# Fitting a nanobody to a helical surface

How do you bind a greasy surface that has charges along its rim? A binder has to cover the hydrocarbon closely while giving nearby polar groups something in return for the water they lose. That is the problem posed by a largely helical site on the DUF2267 domain-containing protein from Mesorhizobium sp. Pch-S.

Here is the target: MVSTGSHTYNDFTRAAEQAQHWVNELAEDMGWDEHDALRLLRTVLHAIRDWLSIEEVADLSSQLPTLIRGLFFEGWTADEPVRDRNKRDFVIRVRHGFGYDPNLDYDRAISAVFTLLDRHVSHGEIVQVRHSMKKALRQLWPHL

And here is the starting nanobody: EVQLVESGGGLVQAGGSLRLSCVASGITSGLGFVAWYRQPPGNERDWVATIFGSITIYADSVKGRFTVSRDNAKNTLYLQMNSLEPEDTATYYCWDFFRKIWGQGTLVTVSS

Numbering runs sequentially along each chain and follows no antibody scheme. Every structure, and every judgment of whether a change strengthens, weakens or preserves binding, is computed rather than measured. Each step starts from the best design so far, which we'll call the parent sequence.

## The CDR2 loop

We begin by changing the binder's Ile57 to Ser, and for this variant we'd expect binding to be far weaker than the parent sequence's. The isoleucine rests against the target's Phe12 and Leu67, whereas with serine the complex cannot be modelled reliably. A small hydroxyl group is probably a poor substitute for hydrocarbon beside such oily neighbours.

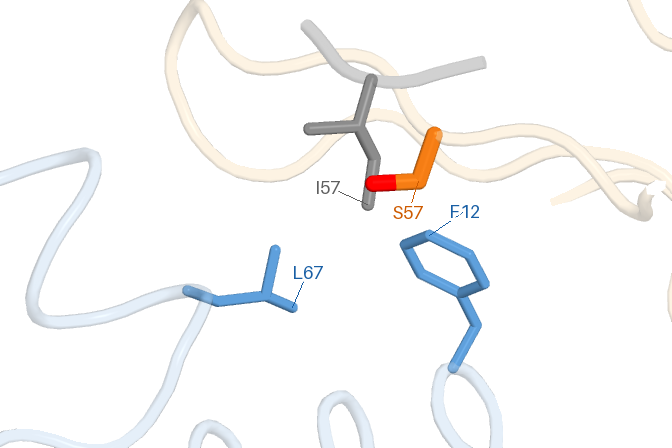
Ile57 to Ser near the target's Phe12 and Leu67, with the old side chain gray, the new one orange and target residues blue. Dashes in these pictures mark polar contacts in a single prediction; the text counts only contacts that most of the models share.

Changing Ser54 to Asp together with Ile57 to Val is predicted to make the binder more potent than the parent sequence. Ser54 hydrogen-bonds to the target's Arg42 and Glu74. Aspartate forms a salt bridge with that arginine, although it also brings its negative charge close to the glutamate. Valine keeps position 57 nonpolar, but here only grazes the target's Leu67. The salt bridge is a plausible source of the gain, though we can't separate the two changes. Both go into the parent sequence.

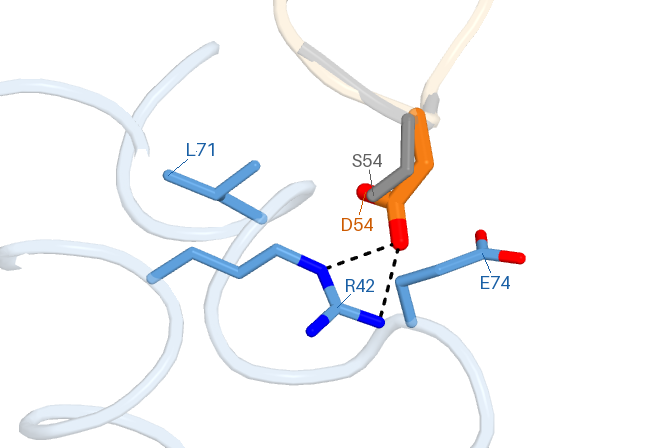
Ser54 to Asp, with the target's Arg42, Leu71 and Glu74.

After Ile55 to Gln and Ala59 to Tyr, the binder is expected to lose affinity. Ile55 lies against the target's Leu67, Gly70 and Glu74. Glutamine stays in that neighbourhood and hydrogen-bonds to the Leu67 backbone, while tyrosine reaches the target's Thr8 where alanine has no steady partner. Meanwhile, the binder's Asp54 loses its packing against the target's Arg42. The new contacts may not repay that disturbance, and neither change is kept.

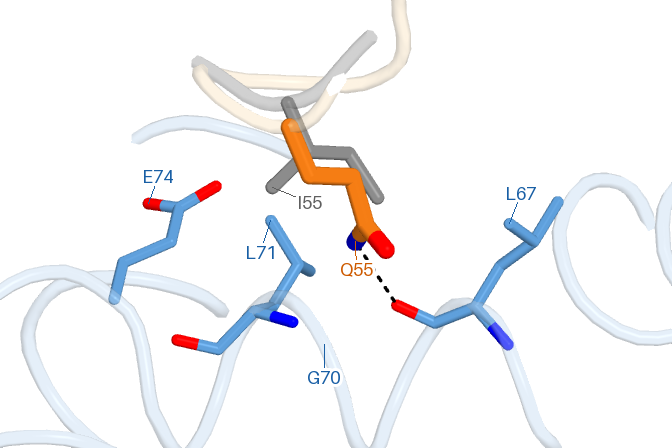
Ile55 to Gln, with the target's Leu67, Gly70, Leu71 and Glu74.

Phe52 to Gln, placed in the parent sequence, shifts predicted binding sharply for the worse. The ring sits in a hydrophobic pocket formed by the target's Ala19, Val23, Leu38, Leu67, Ile68 and Leu71. With glutamine, no trustworthy binding arrangement emerges. An amide would presumably give up its water here and find little to hydrogen-bond with.

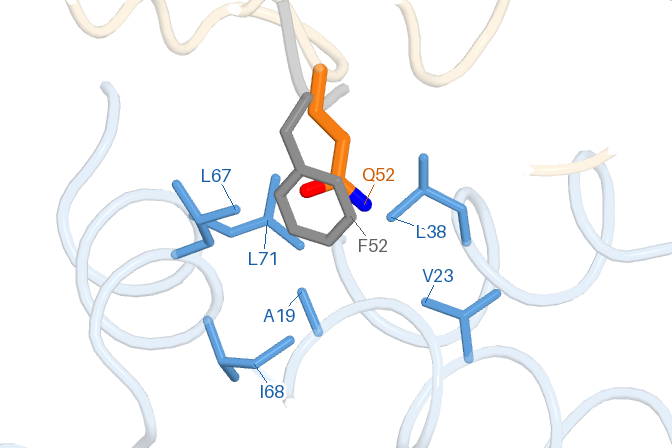
Phe52 to Gln, laid onto the earlier design's pose among the target's Ala19, Val23, Leu38, Leu67, Ile68 and Leu71.

## CDR1, CDR3 and their neighbours

The next step pairs Gly32 to Lys, in CDR1, with Asp54 to Glu, and computed affinity worsens greatly. Gly32 only brushes the target's His35 and Leu38, and Asp54 holds the salt bridge to the target's Arg42. The variant's placement is too uncertain for us to read new contacts. Lysine may be too long or unsuitably charged, or glutamate may misplace the carboxylate, but we can't tell which.

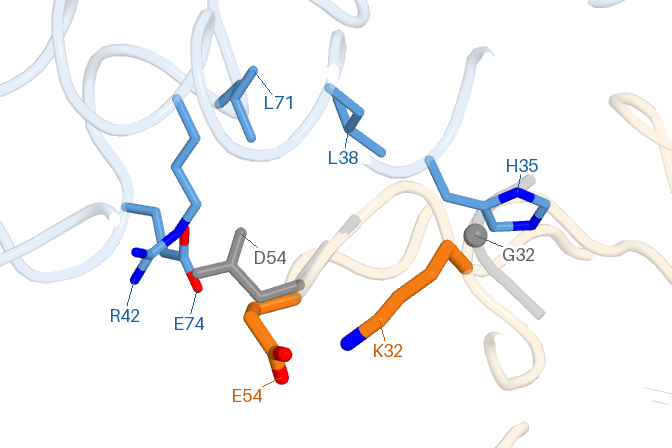
Gly32 to Lys and Asp54 to Glu, with the target's His35, Leu38, Arg42 and Glu74.

For Phe33 to His, also in CDR1, we'd expect much weaker binding than the parent sequence's. Phenylalanine covers the target's Ala16, Ala19, Gln20 and Leu67, and the histidine variant finds no dependable fit. Histidine is aromatic too, but smaller and more polar, which suggests that a ring alone is not enough.

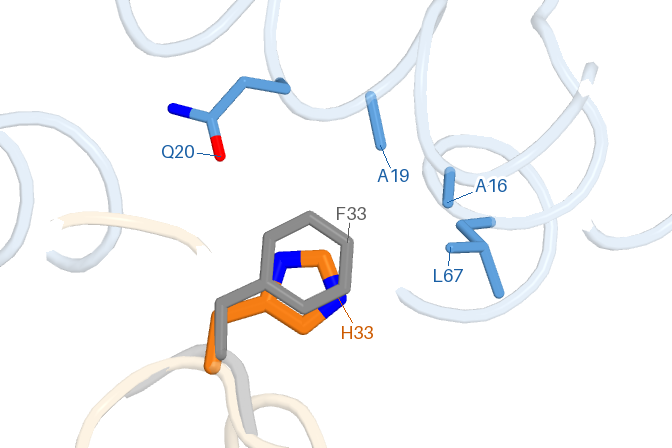
Phe33 to His, laid onto the earlier design's pose beside the target's Ala16, Ala19, Gln20 and Leu67.

Over in CDR3, Phe98 to Val is predicted to leave the binder far less potent. The phenylalanine reaches the target's Val23, Glu34, His35 and Leu38, while the valine variant has no well-defined position on the target. Since valine is still hydrophobic, what goes missing is probably reach and surface area.

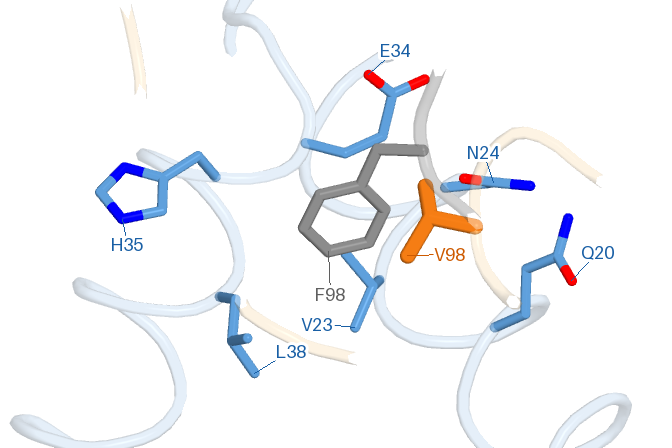
Phe98 to Val, with the target's Val23, Glu34, His35 and Leu38.

After Ser29 to Tyr in CDR1 and Val57 to Leu in CDR2, the binder shows a large loss in modelled affinity. Position 29 trades the target's His35 for Asp33, and leucine settles against the target's Leu67. Elsewhere, the binder's Gly30 loses its backbone hydrogen bond to His35, its Phe98 loses contact with that histidine, and its Ile55 comes away from Leu67. Added bulk may be unseating the loops, though either change could be responsible.

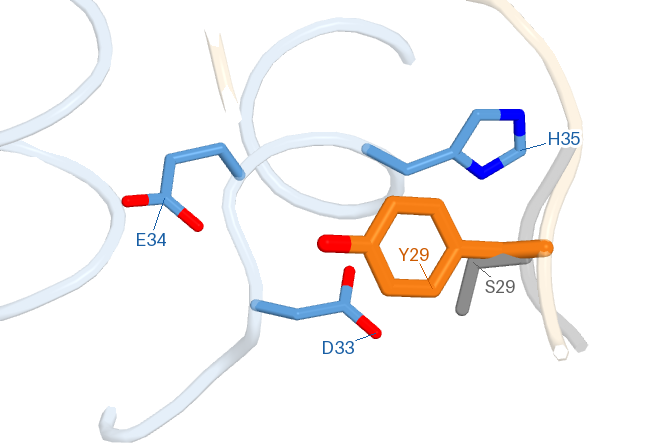
Ser29 to Tyr, with the target's Asp33, Glu34 and His35.

Putting Gly32 to Leu and Asp54 to Trp into the parent sequence moves predicted binding steeply downward. Leucine leans on the target's His35 and Leu38, and tryptophan spreads across its Leu38, Arg39, Arg42 and Glu74. But the salt bridge is gone, and a large ring among charged residues may be poor compensation. The leucine's share of the loss is unknown.

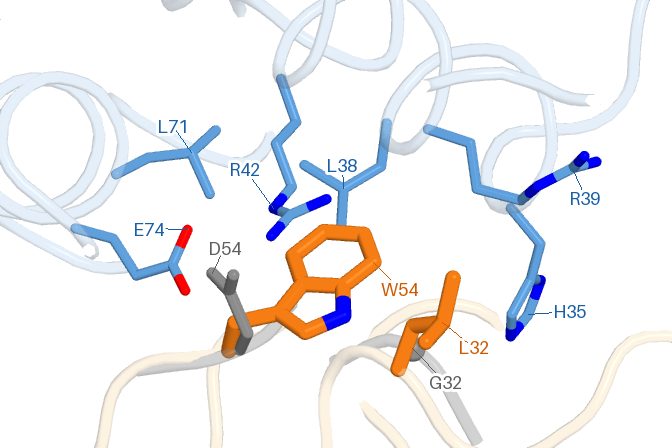
Gly32 to Leu and Asp54 to Trp, with the target's His35, Leu38, Arg39, Arg42 and Glu74.

## Around the target's Phe12 and His35

Now take Thr50 to Tyr, in CDR2, where computed affinity is much worse. Threonine sits against the target's Phe12, as does Trp47 of the binder's framework. With tyrosine we get no credible complex, so the explanation is tentative: this corner may have no room for another ring.

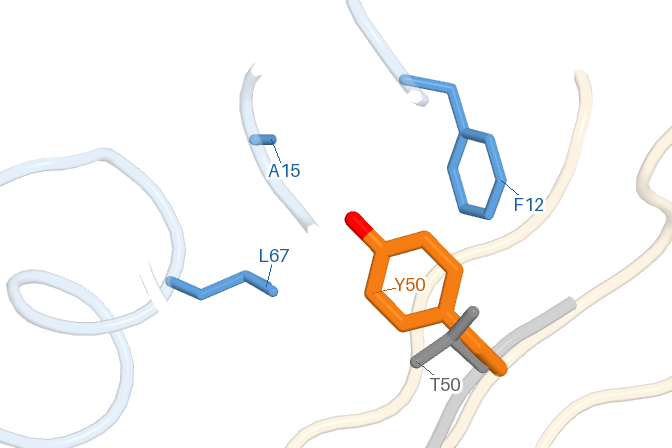
Thr50 to Tyr, with the target's Phe12, Ala15 and Leu67.

For Gly30 to Leu, in CDR1, we'd expect binding to fall far below the parent sequence's. The backbone hydrogen bond to the target's His35 is present before and after, so the contacts don't explain the result. Perhaps the loop needs a backbone shape that glycine adopts more easily.

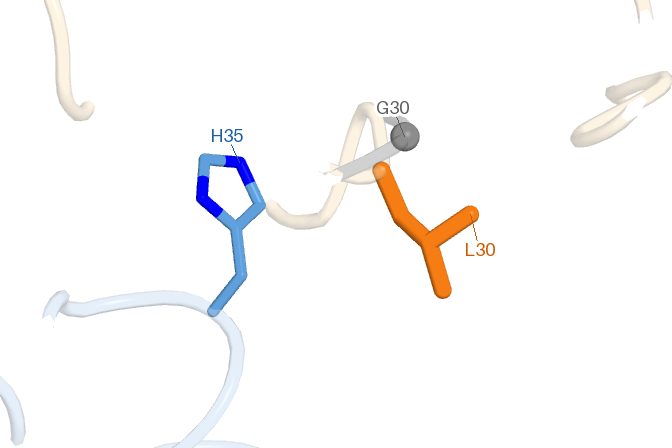
Gly30 to Leu, with the target's His35.

Gly32 to Asp combined with Phe52 to Tyr is predicted to render the binder much less potent. Aspartate gains a hydrogen bond to the target's His35. Tyrosine stays in the hydrophobic pocket but no longer meets the target's Val23 or Ile68. Nearby contacts rearrange too: despite some gains, the binder's Phe33 slips off the target's Ala19 and Gln20, and its Asp54 loses packing against Arg42. The extra hydroxyl may be shifting the fit, though this step alone can't assign the blame.

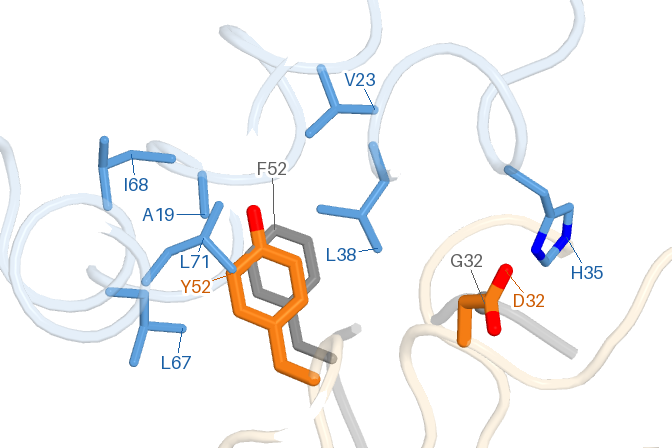
Gly32 to Asp and Phe52 to Tyr, with target residues including Val23, His35, Leu38 and Ile68.

After Phe97 to Thr, in CDR3, the binder is expected to show lower affinity than the parent sequence. The ring lies on the target's Phe12 and Ala16. Threonine instead touches the target's Gln20 and makes a backbone hydrogen bond to it, which apparently doesn't replace the lost nonpolar contact.

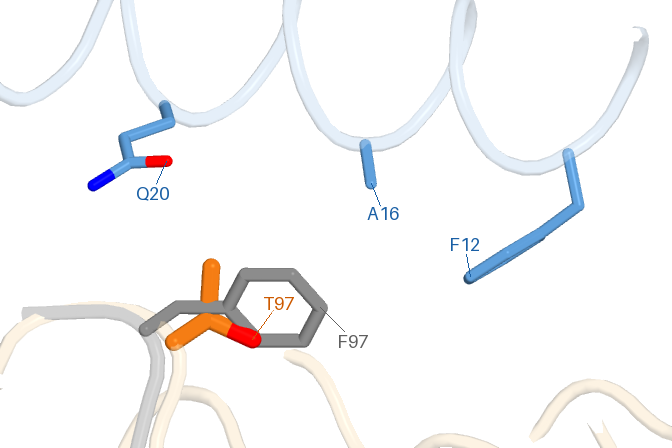
Phe97 to Thr, with the target's Phe12, Ala16 and Gln20.

Val57 to Ser, introduced into CDR2 of the parent sequence, shifts predicted binding very unfavorably. Valine makes only light contact with the target's Leu67, yet with serine the binder cannot be placed with any assurance. That light contact hardly explains so large a loss. Still, serine now fares badly in two backgrounds, suggesting that nonpolar character matters here, for the interface or for the loop itself.

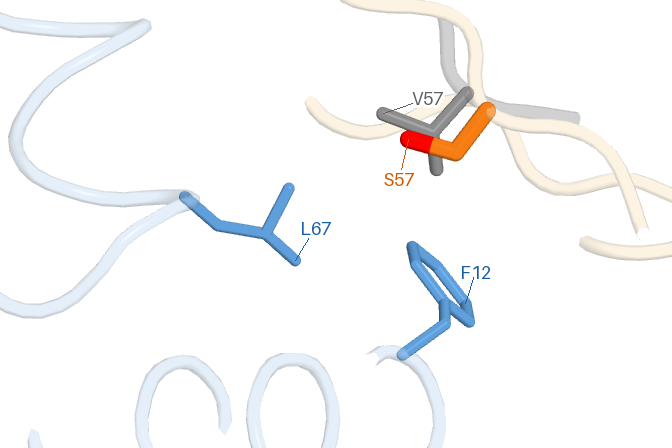
Val57 to Ser, with the target's Phe12 and Leu67.

Now take Gly32 to Asp on its own, and computed affinity improves. Where glycine merely skims the target's His35 and Leu38, aspartate rests against the histidine and hydrogen-bonds to it. The binder's Arg99 also gains a hydrogen bond to His35, while the one from its Gly30 backbone is lost. These side chains seem to suit the histidine better, and the change is kept. Since the earlier pairing differs only by Phe52 to Tyr, we can now trace that loss to the tyrosine, at least alongside Asp32.

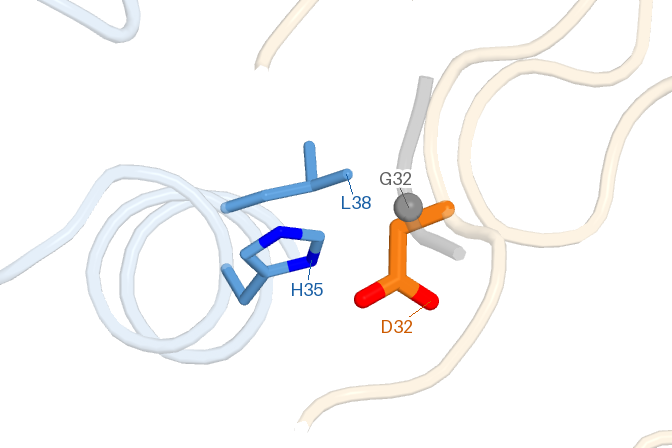
Gly32 to Asp, with the target's His35 and Leu38.

## The interface as a whole

The best design carries Gly32 to Asp, Ser54 to Asp and Ile57 to Val, and it is predicted to bind far better than the starting nanobody, with a confidently modelled interface.

Here is its sequence: EVQLVESGGGLVQAGGSLRLSCVASGITSGLDFVAWYRQPPGNERDWVATIFGDITVYADSVKGRFTVSRDNAKNTLYLQMNSLEPEDTATYYCWDFFRKIWGQGTLVTVSS

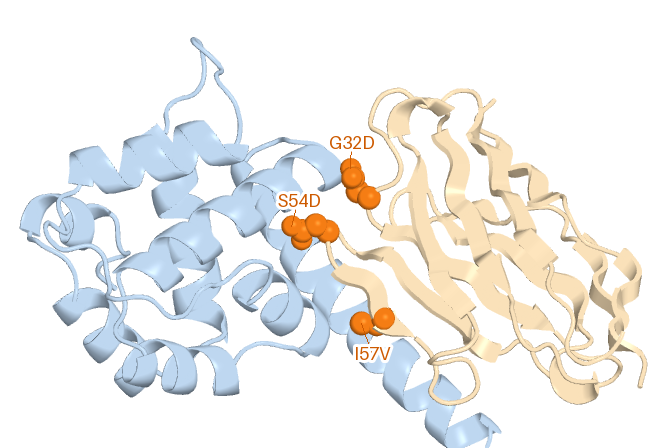
The whole final complex, with the target pale blue, the binder pale orange and side chains that differ from the start as orange spheres.

So what does this target want? The predictions favor a core of binder phenylalanines: Phe52 in the hydrophobic pocket, Phe33 and Phe97 along the helix bearing the target's Ala16, and Phe98 beside the target's Val23 and Leu38. Around that core, they favor a compact Thr50, a nonpolar valine or isoleucine at 57, glycine at 30 and, less certainly, isoleucine at 55.

At the rim, they favor short acidic side chains, with Asp32 facing the target's His35 and Asp54 facing its Arg42, although the gain with Asp54 is seen only together with Val57.

They argue against shrinking the core rings or making them more polar, against serine at 57, and against bulk at 30 or 50. Several variants add contacts and still lose predicted affinity, so judge each new contact alongside whatever it displaces.